Designing a minibinder for a RimJ/RimL acetyltransferase

The target is a protein N-acetyltransferase of the RimJ/RimL family, from Actinomycetes.

Target sequence: MTLETDRLVLRDWAPDDAPVVLDILSRADVVRWLDDAQPVLLTNLDEARAKIGSWQDLVPPLKQWAIDVRDTGEVVGWVCLVPIPSSDGLVQIGWTLHPDAHGHGYASEAARTVLAHGLASGLPEIRALMIPDNEPSIRVARRLGMRDVGLTDLWYDGPSRVFLAP

The starting binder has 90 residues: SDEDDEVLELFEDNPDDRALARRRRDIAKELRREATPEAVEEGMEILRELKRASREARQNGDRERYENLRTVIDMMKILLTAIVREMAKL

Modelled complex:
Amino acid sequence: MTLETDRLVLRDWAPDDAPVVLDILSRADVVRWLDDAQPVLLTNLDEARAKIGSWQDLVPPLKQWAIDVRDTGEVVGWVCLVPIPSSDGLVQIGWTLHPDAHGHGYASEAARTVLAHGLASGLPEIRALMIPDNEPSIRVARRLGMRDVGLTDLWYDGPSRVFLAP
Amino acid sequence: SDEDDEVLELFEDNPDDRALARRRRDIAKELRREATPEAVEEGMEILRELKRASREARQNGDRERYENLRTVIDMMKILLTAIVREMAKL
Repeated sequence: MTLETDRLVLRDWAPDDAPVVLDILSRADVVRWLDDAQPVLLTNLDEARAKIGSWQDLVPPLKQWAIDVRDTGEVVGWVCLVPIPSSDGLVQIGWTLHPDAHGHGYASEAARTVLAHGLASGLPEIRALMIPDNEPSIRVARRLGMRDVGLTDLWYDGPSRVFLAP
Repeated sequence: SDEDDEVLELFEDNPDDRALARRRRDIAKELRREATPEAVEEGMEILRELKRASREARQNGDRERYENLRTVIDMMKILLTAIVREMAKL
């Protein structure tokens, strides 16, 4: 399912997107925010293709959306609704941008649309989990109107700052 | 439950892990009977100890130990998630 905003097309991944996935996930300054236990940098296109493949099995409304900027046709990152690990089906929203795409409000714009979509699709609650000092992501969660429910280390190995919607 | 008791067999060759898994089993039984804030906090502390042991096993390349620890970690996460949801709005 494709979603649209004023500036963005939130779409399915295509095989030709593997180079931009590699470009984003080969960067230590990106990956450090995604897994604080053992950050793993992608090193080749086959790993990026495998990552894209792993995203294809999500059951709606869960999905990894490529963020495609309408005016440029460039993919600049992703926004997702995915399960929280080992939670028996709790759902989290997440977003990741290429560093060059920061500062344009793309994460907030994409996440607002995806959050609304998830709730309208019948999800009773959606969480955002992030490393506690990830200030840019905290600001996005606050702009989305999500409630700060504090820290937990229940689901990930290290502490997560948790925001909740509705 | 029988499932809680059966997982202790995974740790017969590691006394420290077995002791930790036994503590997890005992607190899980308490949590299912009555989930007090004190029992939840003890459960979280045991989960942290299990996670530390799991990281150690991964760092040492001990795949069997790692997978055995992840089994009980996942059981504990599922239980605590259900309790946290029921206790509402954390």

The site includes two target loops, Pro85 to Asp88 and Asp153 to Asp157, with Leu90, Glu125 and Arg127 nearby. The binder meets it with its third and fourth helices. Both chains have a Leu90, so keep the two apart. All structures and outcomes here are predictions, untested by experiment. Each candidate is built on the current lead and compared with it.

Q: What happens to the starting binder with tyrosine in place of Ile78 and histidine in place of Thr81?

A: Predicted affinity falls sharply, and no reliable complex emerges. On the fourth helix, Ile78 only grazes the target, whereas Thr81 nestles against target Ser87, Leu90 and Trp155 and hydrogen-bonds to the tryptophan. The new rings may crowd this spot. The starting binder remains the current lead.

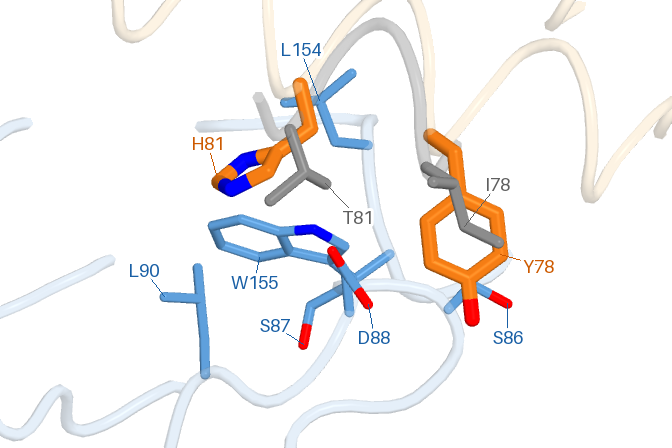
Tyr78 and His81 near target Ser86, Ser87 and Trp155, with old side chains gray, new ones orange and target residues blue. In every panel, a dashed line is a polar contact in that particular model; the text follows the consensus of the predictions, so the two can differ.

Q: What about lysine in place of Arg48 and isoleucine in place of Leu80?

A: The pair is predicted to be neutral and is not kept. Lys48, on the third helix, loses arginine's salt bridge to target Asp153, while Ile80 still rests on target Leu154. That bridge seems dispensable here.

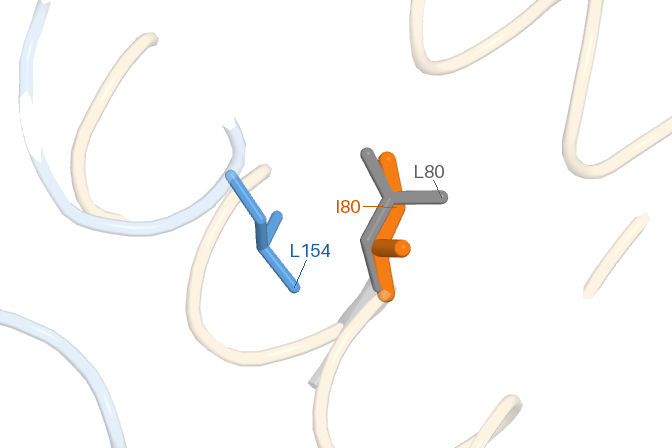
Isoleucine in place of Leu80, beside target Leu154.

Q: How does the binder fare with valine in place of Ile73 and arginine in place of Val84?

A: Computed binding goes up, making this the current lead. Position 73 has no lasting target contact either way. Val84 only brushes target Leu154, but the longer, polar arginine hydrogen-bonds to target Thr152. That reach may help, though neither swap is tested alone.

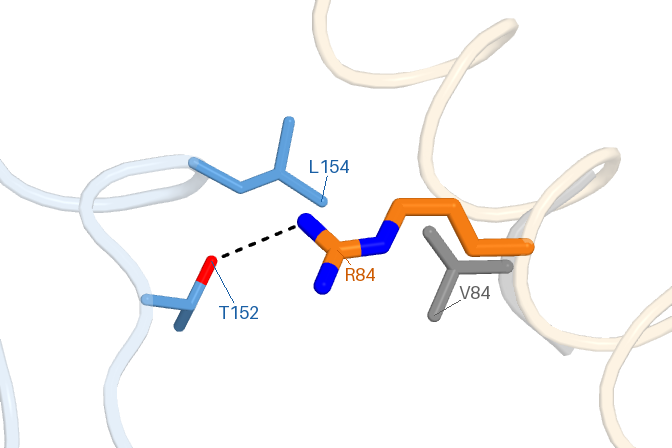
Arginine in place of Val84, with target Thr152 and Leu154.

Q: What follows from alanine in place of both Ser54 and Gln59?

A: Predicted affinity holds about level, and the current lead stays. Neither third-helix position engages the target steadily before or after, so trimming these polar groups probably costs the interface little.

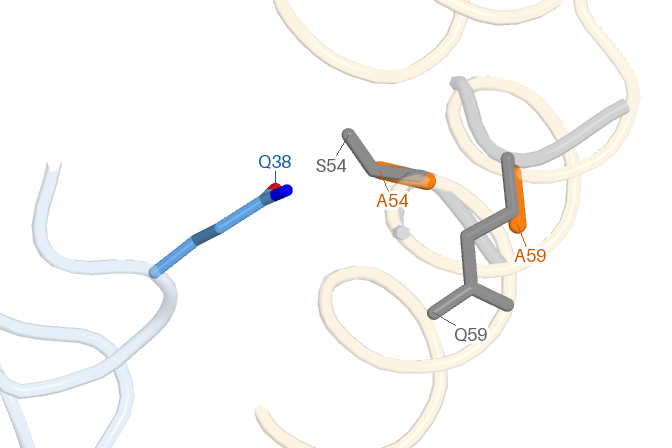
Alanines in place of Ser54 and Gln59, with target Gln38.

Q: Suppose the binder has histidine in place of Ile78 and tryptophan in place of Thr81. What then?

A: It underperforms badly in silico and is dropped. His78 adds a hydrogen bond to target Asp88, and Trp81 trades the bond to target Trp155 for one to the target's Ser87 backbone. Meanwhile, binder Arg84 loses target Thr152, and binder Arg85 leaves target Glu125 and Leu90 for Asp88. The bulky ring may gain its contacts by displacing the helix.

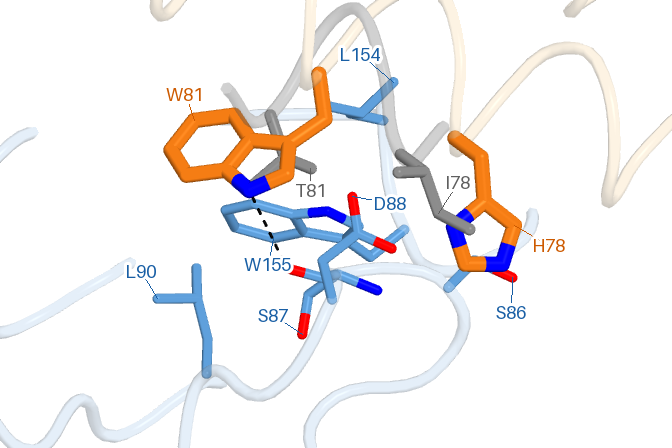
The swaps to His78 and Trp81, with target Ser87, Asp88 and Trp155.

Q: What is the effect of arginine in place of Lys51 and serine in place of Thr81?

A: Predicted affinity rises, and both swaps carry forward. Arg51, on the third helix, keeps lysine's hydrogen bonds to the backbone of target Asp153, Leu154 and Tyr156, and adds a salt bridge to Asp157. Ser81 retains the bond to target Trp155 with less bulk, now lying against target Ser87. Either the extra charge pairing or an easier fit could contribute.

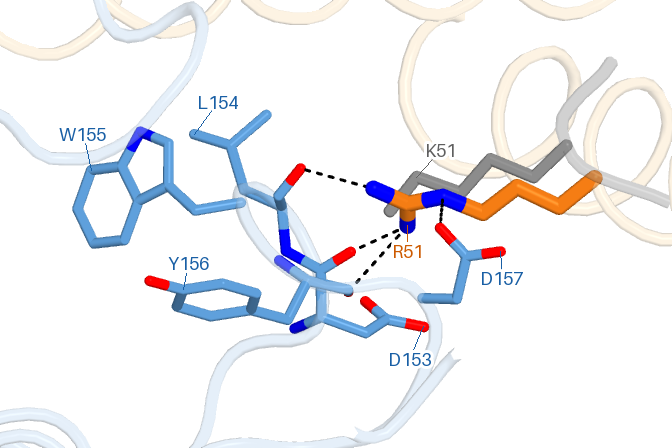
Arginine in place of Lys51, beside target Asp153 to Asp157.

Q: How about asparagine in place of Arg58 and glutamine in place of Ser81?

A: Computed binding goes far down, so neither is kept. In the current lead, Arg58 touches target Gln38 and Ser81 bonds to target Trp155; the candidate cannot be placed with confidence. Glutamine may be too long for position 81, although losing Arg58 could also matter.

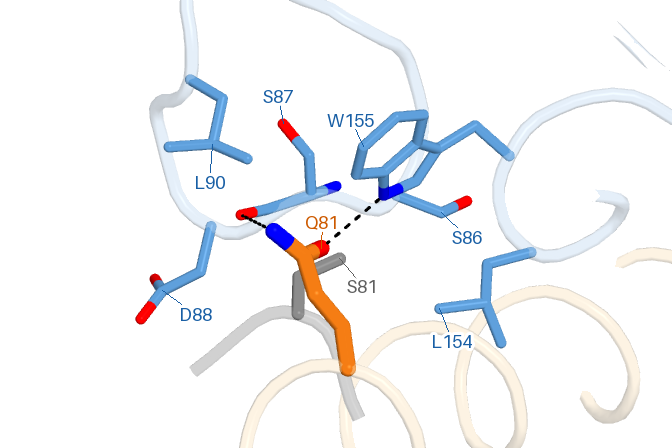
Glutamine in place of Ser81, near target Ser87, Leu90 and Trp155.

Q: What comes of isoleucine in place of Leu79 and leucine in place of Ala88?

A: This candidate outperforms in silico and becomes the current lead. On the fourth helix, position 79 stays off the target and Leu88 just reaches target Leu154, which explains little. However, binder Arg84 moves from target Thr152 to lie on target Leu90 and pair with Glu125, suggesting that the helix settles differently.

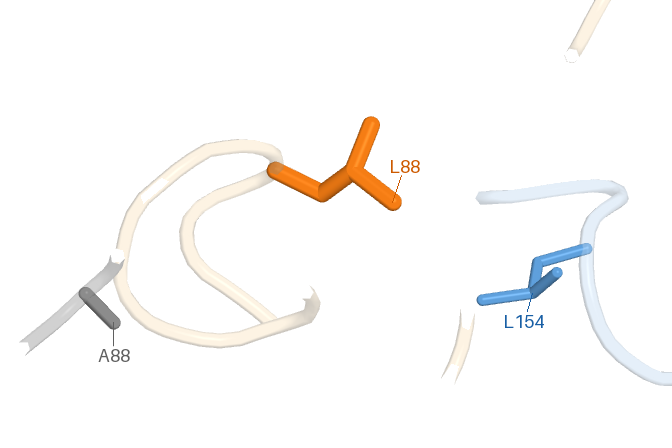
Leucine in place of Ala88 near target Leu154, with the old binder laid onto the new pose.

Q: What do glutamate in place of Arg85 and methionine in place of binder Leu90 do?

A: They are predicted to be deleterious and are discarded. Glu85 escapes the like charges of target Arg127 and Arg147 but forfeits the salt bridge to Glu125. The binder's terminal leucine lies against target Thr152, Leu154 and Trp155, its backbone bonded to Arg127; methionine holds none of these. Either loss could be responsible.

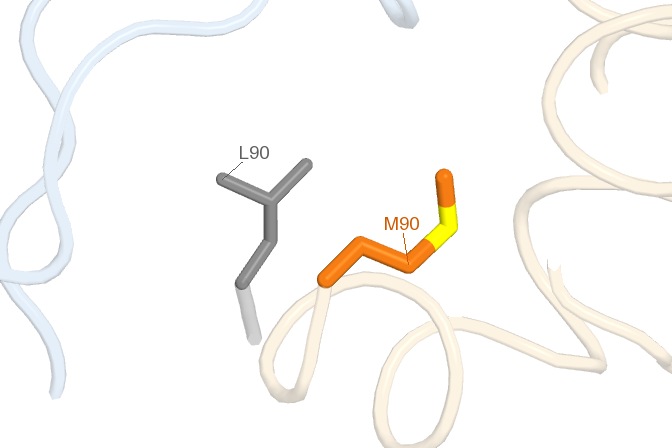
Methionine in place of binder Leu90, with the old binder laid onto the new pose.

Q: And aspartate in place of Arg84, with glutamine in place of binder Leu90?

A: Predicted affinity falls, leaving the current lead unchanged. Asp84 pairs with target Arg127 instead of Glu125 and still touches Trp155. Polar Gln90 loses the leucine's hydrophobic contacts, which may outweigh any relief of charge repulsion.

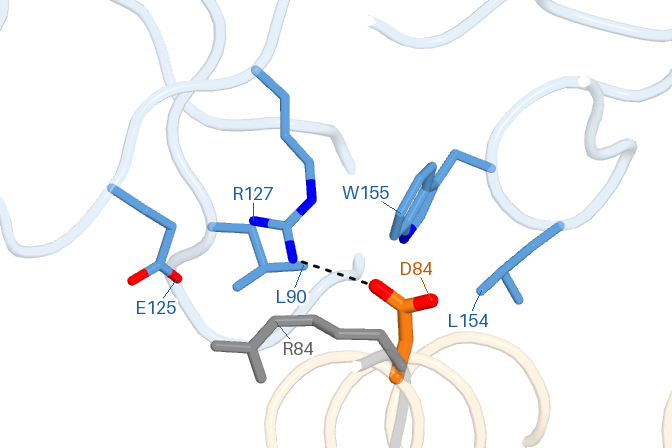
Aspartate in place of Arg84, with target Glu125, Arg127 and Trp155.

Q: How does a candidate with lysine in place of Arg51 and leucine in place of Arg84 compare?

A: It underperforms by a wide margin in silico and is set aside. Lys51 keeps the backbone hydrogen bonds but loses the salt bridge to target Asp157. Leu84 rests on target Leu154, and neither it nor binder Arg85 pairs with target Glu125. Lost charge pairing on both helices is a plausible cause.

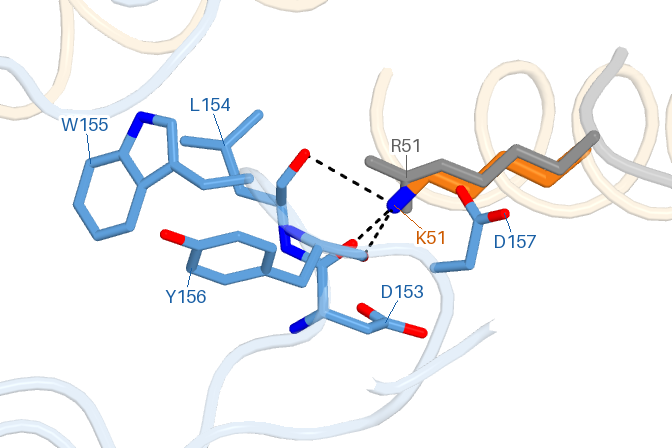
Lysine in place of Arg51, beside target Asp153 to Asp157.

Q: What results from methionine in place of Arg70 and valine in place of binder Leu90?

A: Computed binding goes down, and the current lead stands. Uncharged Met70, on the fourth helix, loses the salt bridge to target Asp157, as does binder Arg51, though binder Arg55 gains one. Val90 makes no steady contact, perhaps being too short to fill leucine's spot.

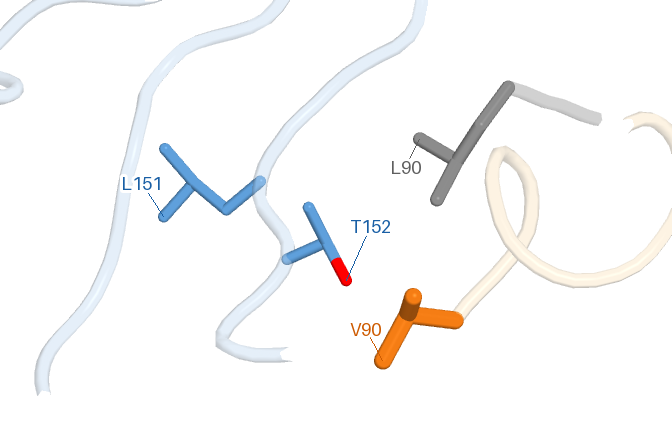
Valine in place of binder Leu90 near target Leu151 and Thr152, with the old binder laid onto the new pose.

Q: What if lysine stands in place of both Arg51 and Arg84?

A: Predicted affinity falls steeply, so both arginines stay. Lys51 again loses the bridge to target Asp157, while Lys84 leaves target Glu125, Leu90 and Trp155 for Leu154. Charge is unchanged, which suggests that arginine's reach and broad, flat tip matter at one or both positions.

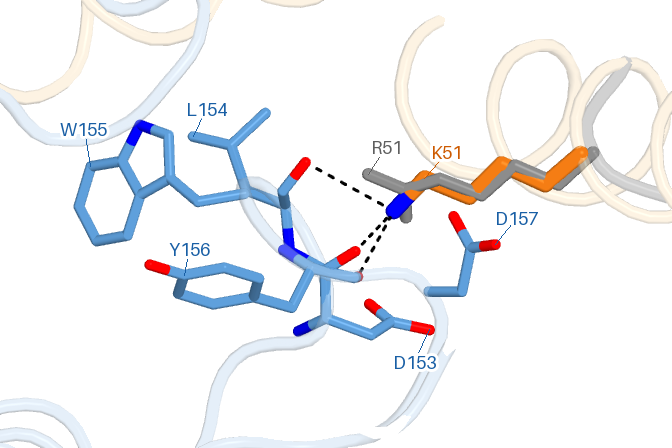
Lysine in place of Arg51, with target Asp153, Tyr156 and Asp157.

Q: What happens with tyrosine in place of Leu47 and histidine in place of Arg51?

A: The pair is predicted to be strongly deleterious and is rejected. No dependable pose remains to inspect. Tyrosine may be too large where Leu47 meets target Leu154, and histidine is probably too short and too weakly charged to hold that loop as arginine does.

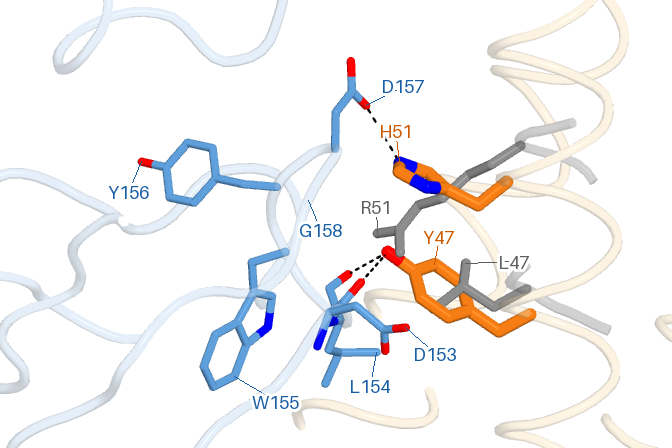
The swaps to Tyr47 and His51, beside target Asp153 to Gly158.

Q: How does tyrosine in place of both Arg55 and Ser81 fare?

A: Computed binding goes down sharply, with no trustworthy pose, and the current lead stays. Arg55 only skims target Asp157, whereas Ser81 sits against target Ser87 and bonds to Trp155. Crowding at 81 would fit the results with histidine, tryptophan and glutamine, though each comes with a second swap.

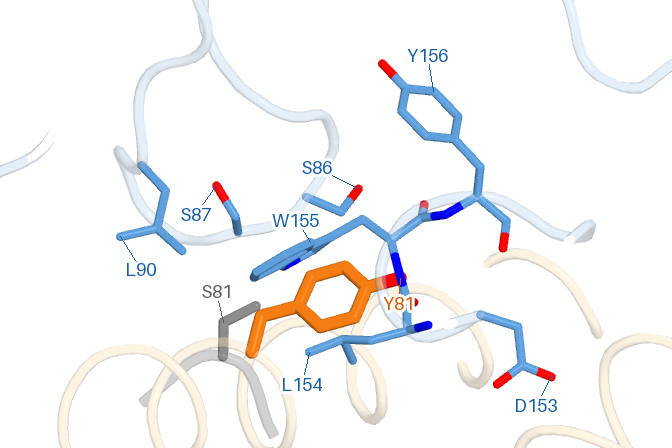
Tyrosine in place of Ser81 near target Ser87 and Trp155, with the candidate laid onto the earlier pose.

Q: What about asparagine in place of both Arg51 and Arg84?

A: This candidate greatly underperforms in silico and is not kept. Asn51 touches target Asp157 but loses the salt bridge and backbone bonds. Asn84 lies on target Leu154 without pairing with Glu125. Short, neutral amides apparently cannot replace this pair of arginines.

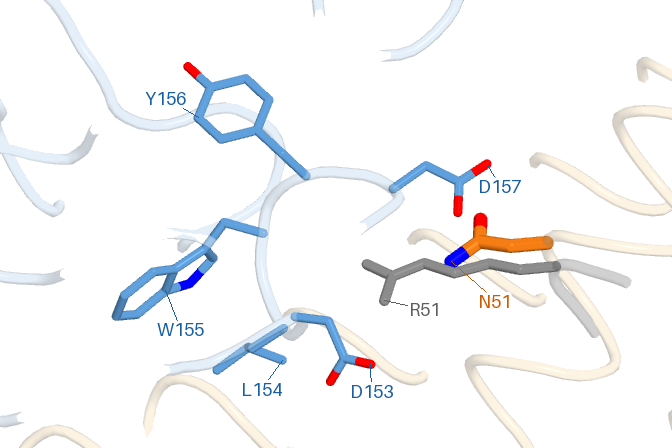
Asparagine in place of Arg51, beside target Asp153 to Asp157.

The best design carries Arg51, Val73, Ile79, Ser81, Arg84 and Leu88. It far outperforms the starting binder in silico, with a confidently modelled interface.

Final sequence: SDEDDEVLELFEDNPDDRALARRRRDIAKELRREATPEAVEEGMEILRELRRASREARQNGDRERYENLRTVVDMMKIILSAIRREMLKL

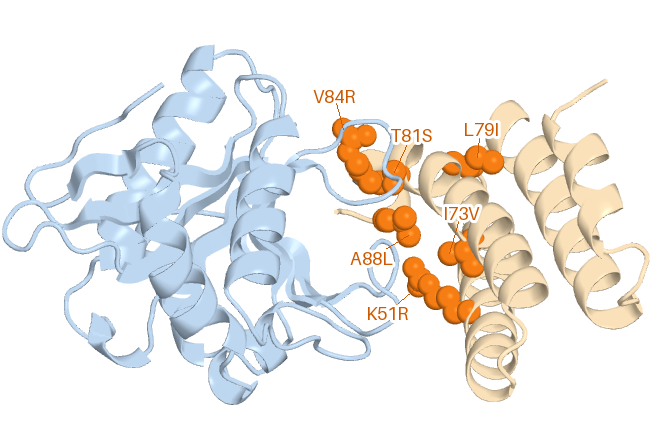
The final complex, with the target pale blue, the binder pale orange and changed side chains as orange spheres.

The predictions favor a binder that surrounds target Leu154 with hydrophobic side chains, here Met44, Leu47, Leu80 and its own Leu90, and meets the nearby acids with arginines. Binder Arg51 holds the target's loop backbone and joins Arg70 at target Asp157, while binder Arg84 and Arg85 pair with target Glu125. Binder Asp74 and Lys77, never varied, add hydrogen bonds to the two loops. Position 81 appears to need a small hydroxyl side chain that bonds to target Trp155.

Because the swaps come in pairs, advice on single positions is inference. Within that limit, the predictions argue against anything larger than threonine at 81, shortening the arginines at 51 and 84, and replacing the binder's terminal leucine.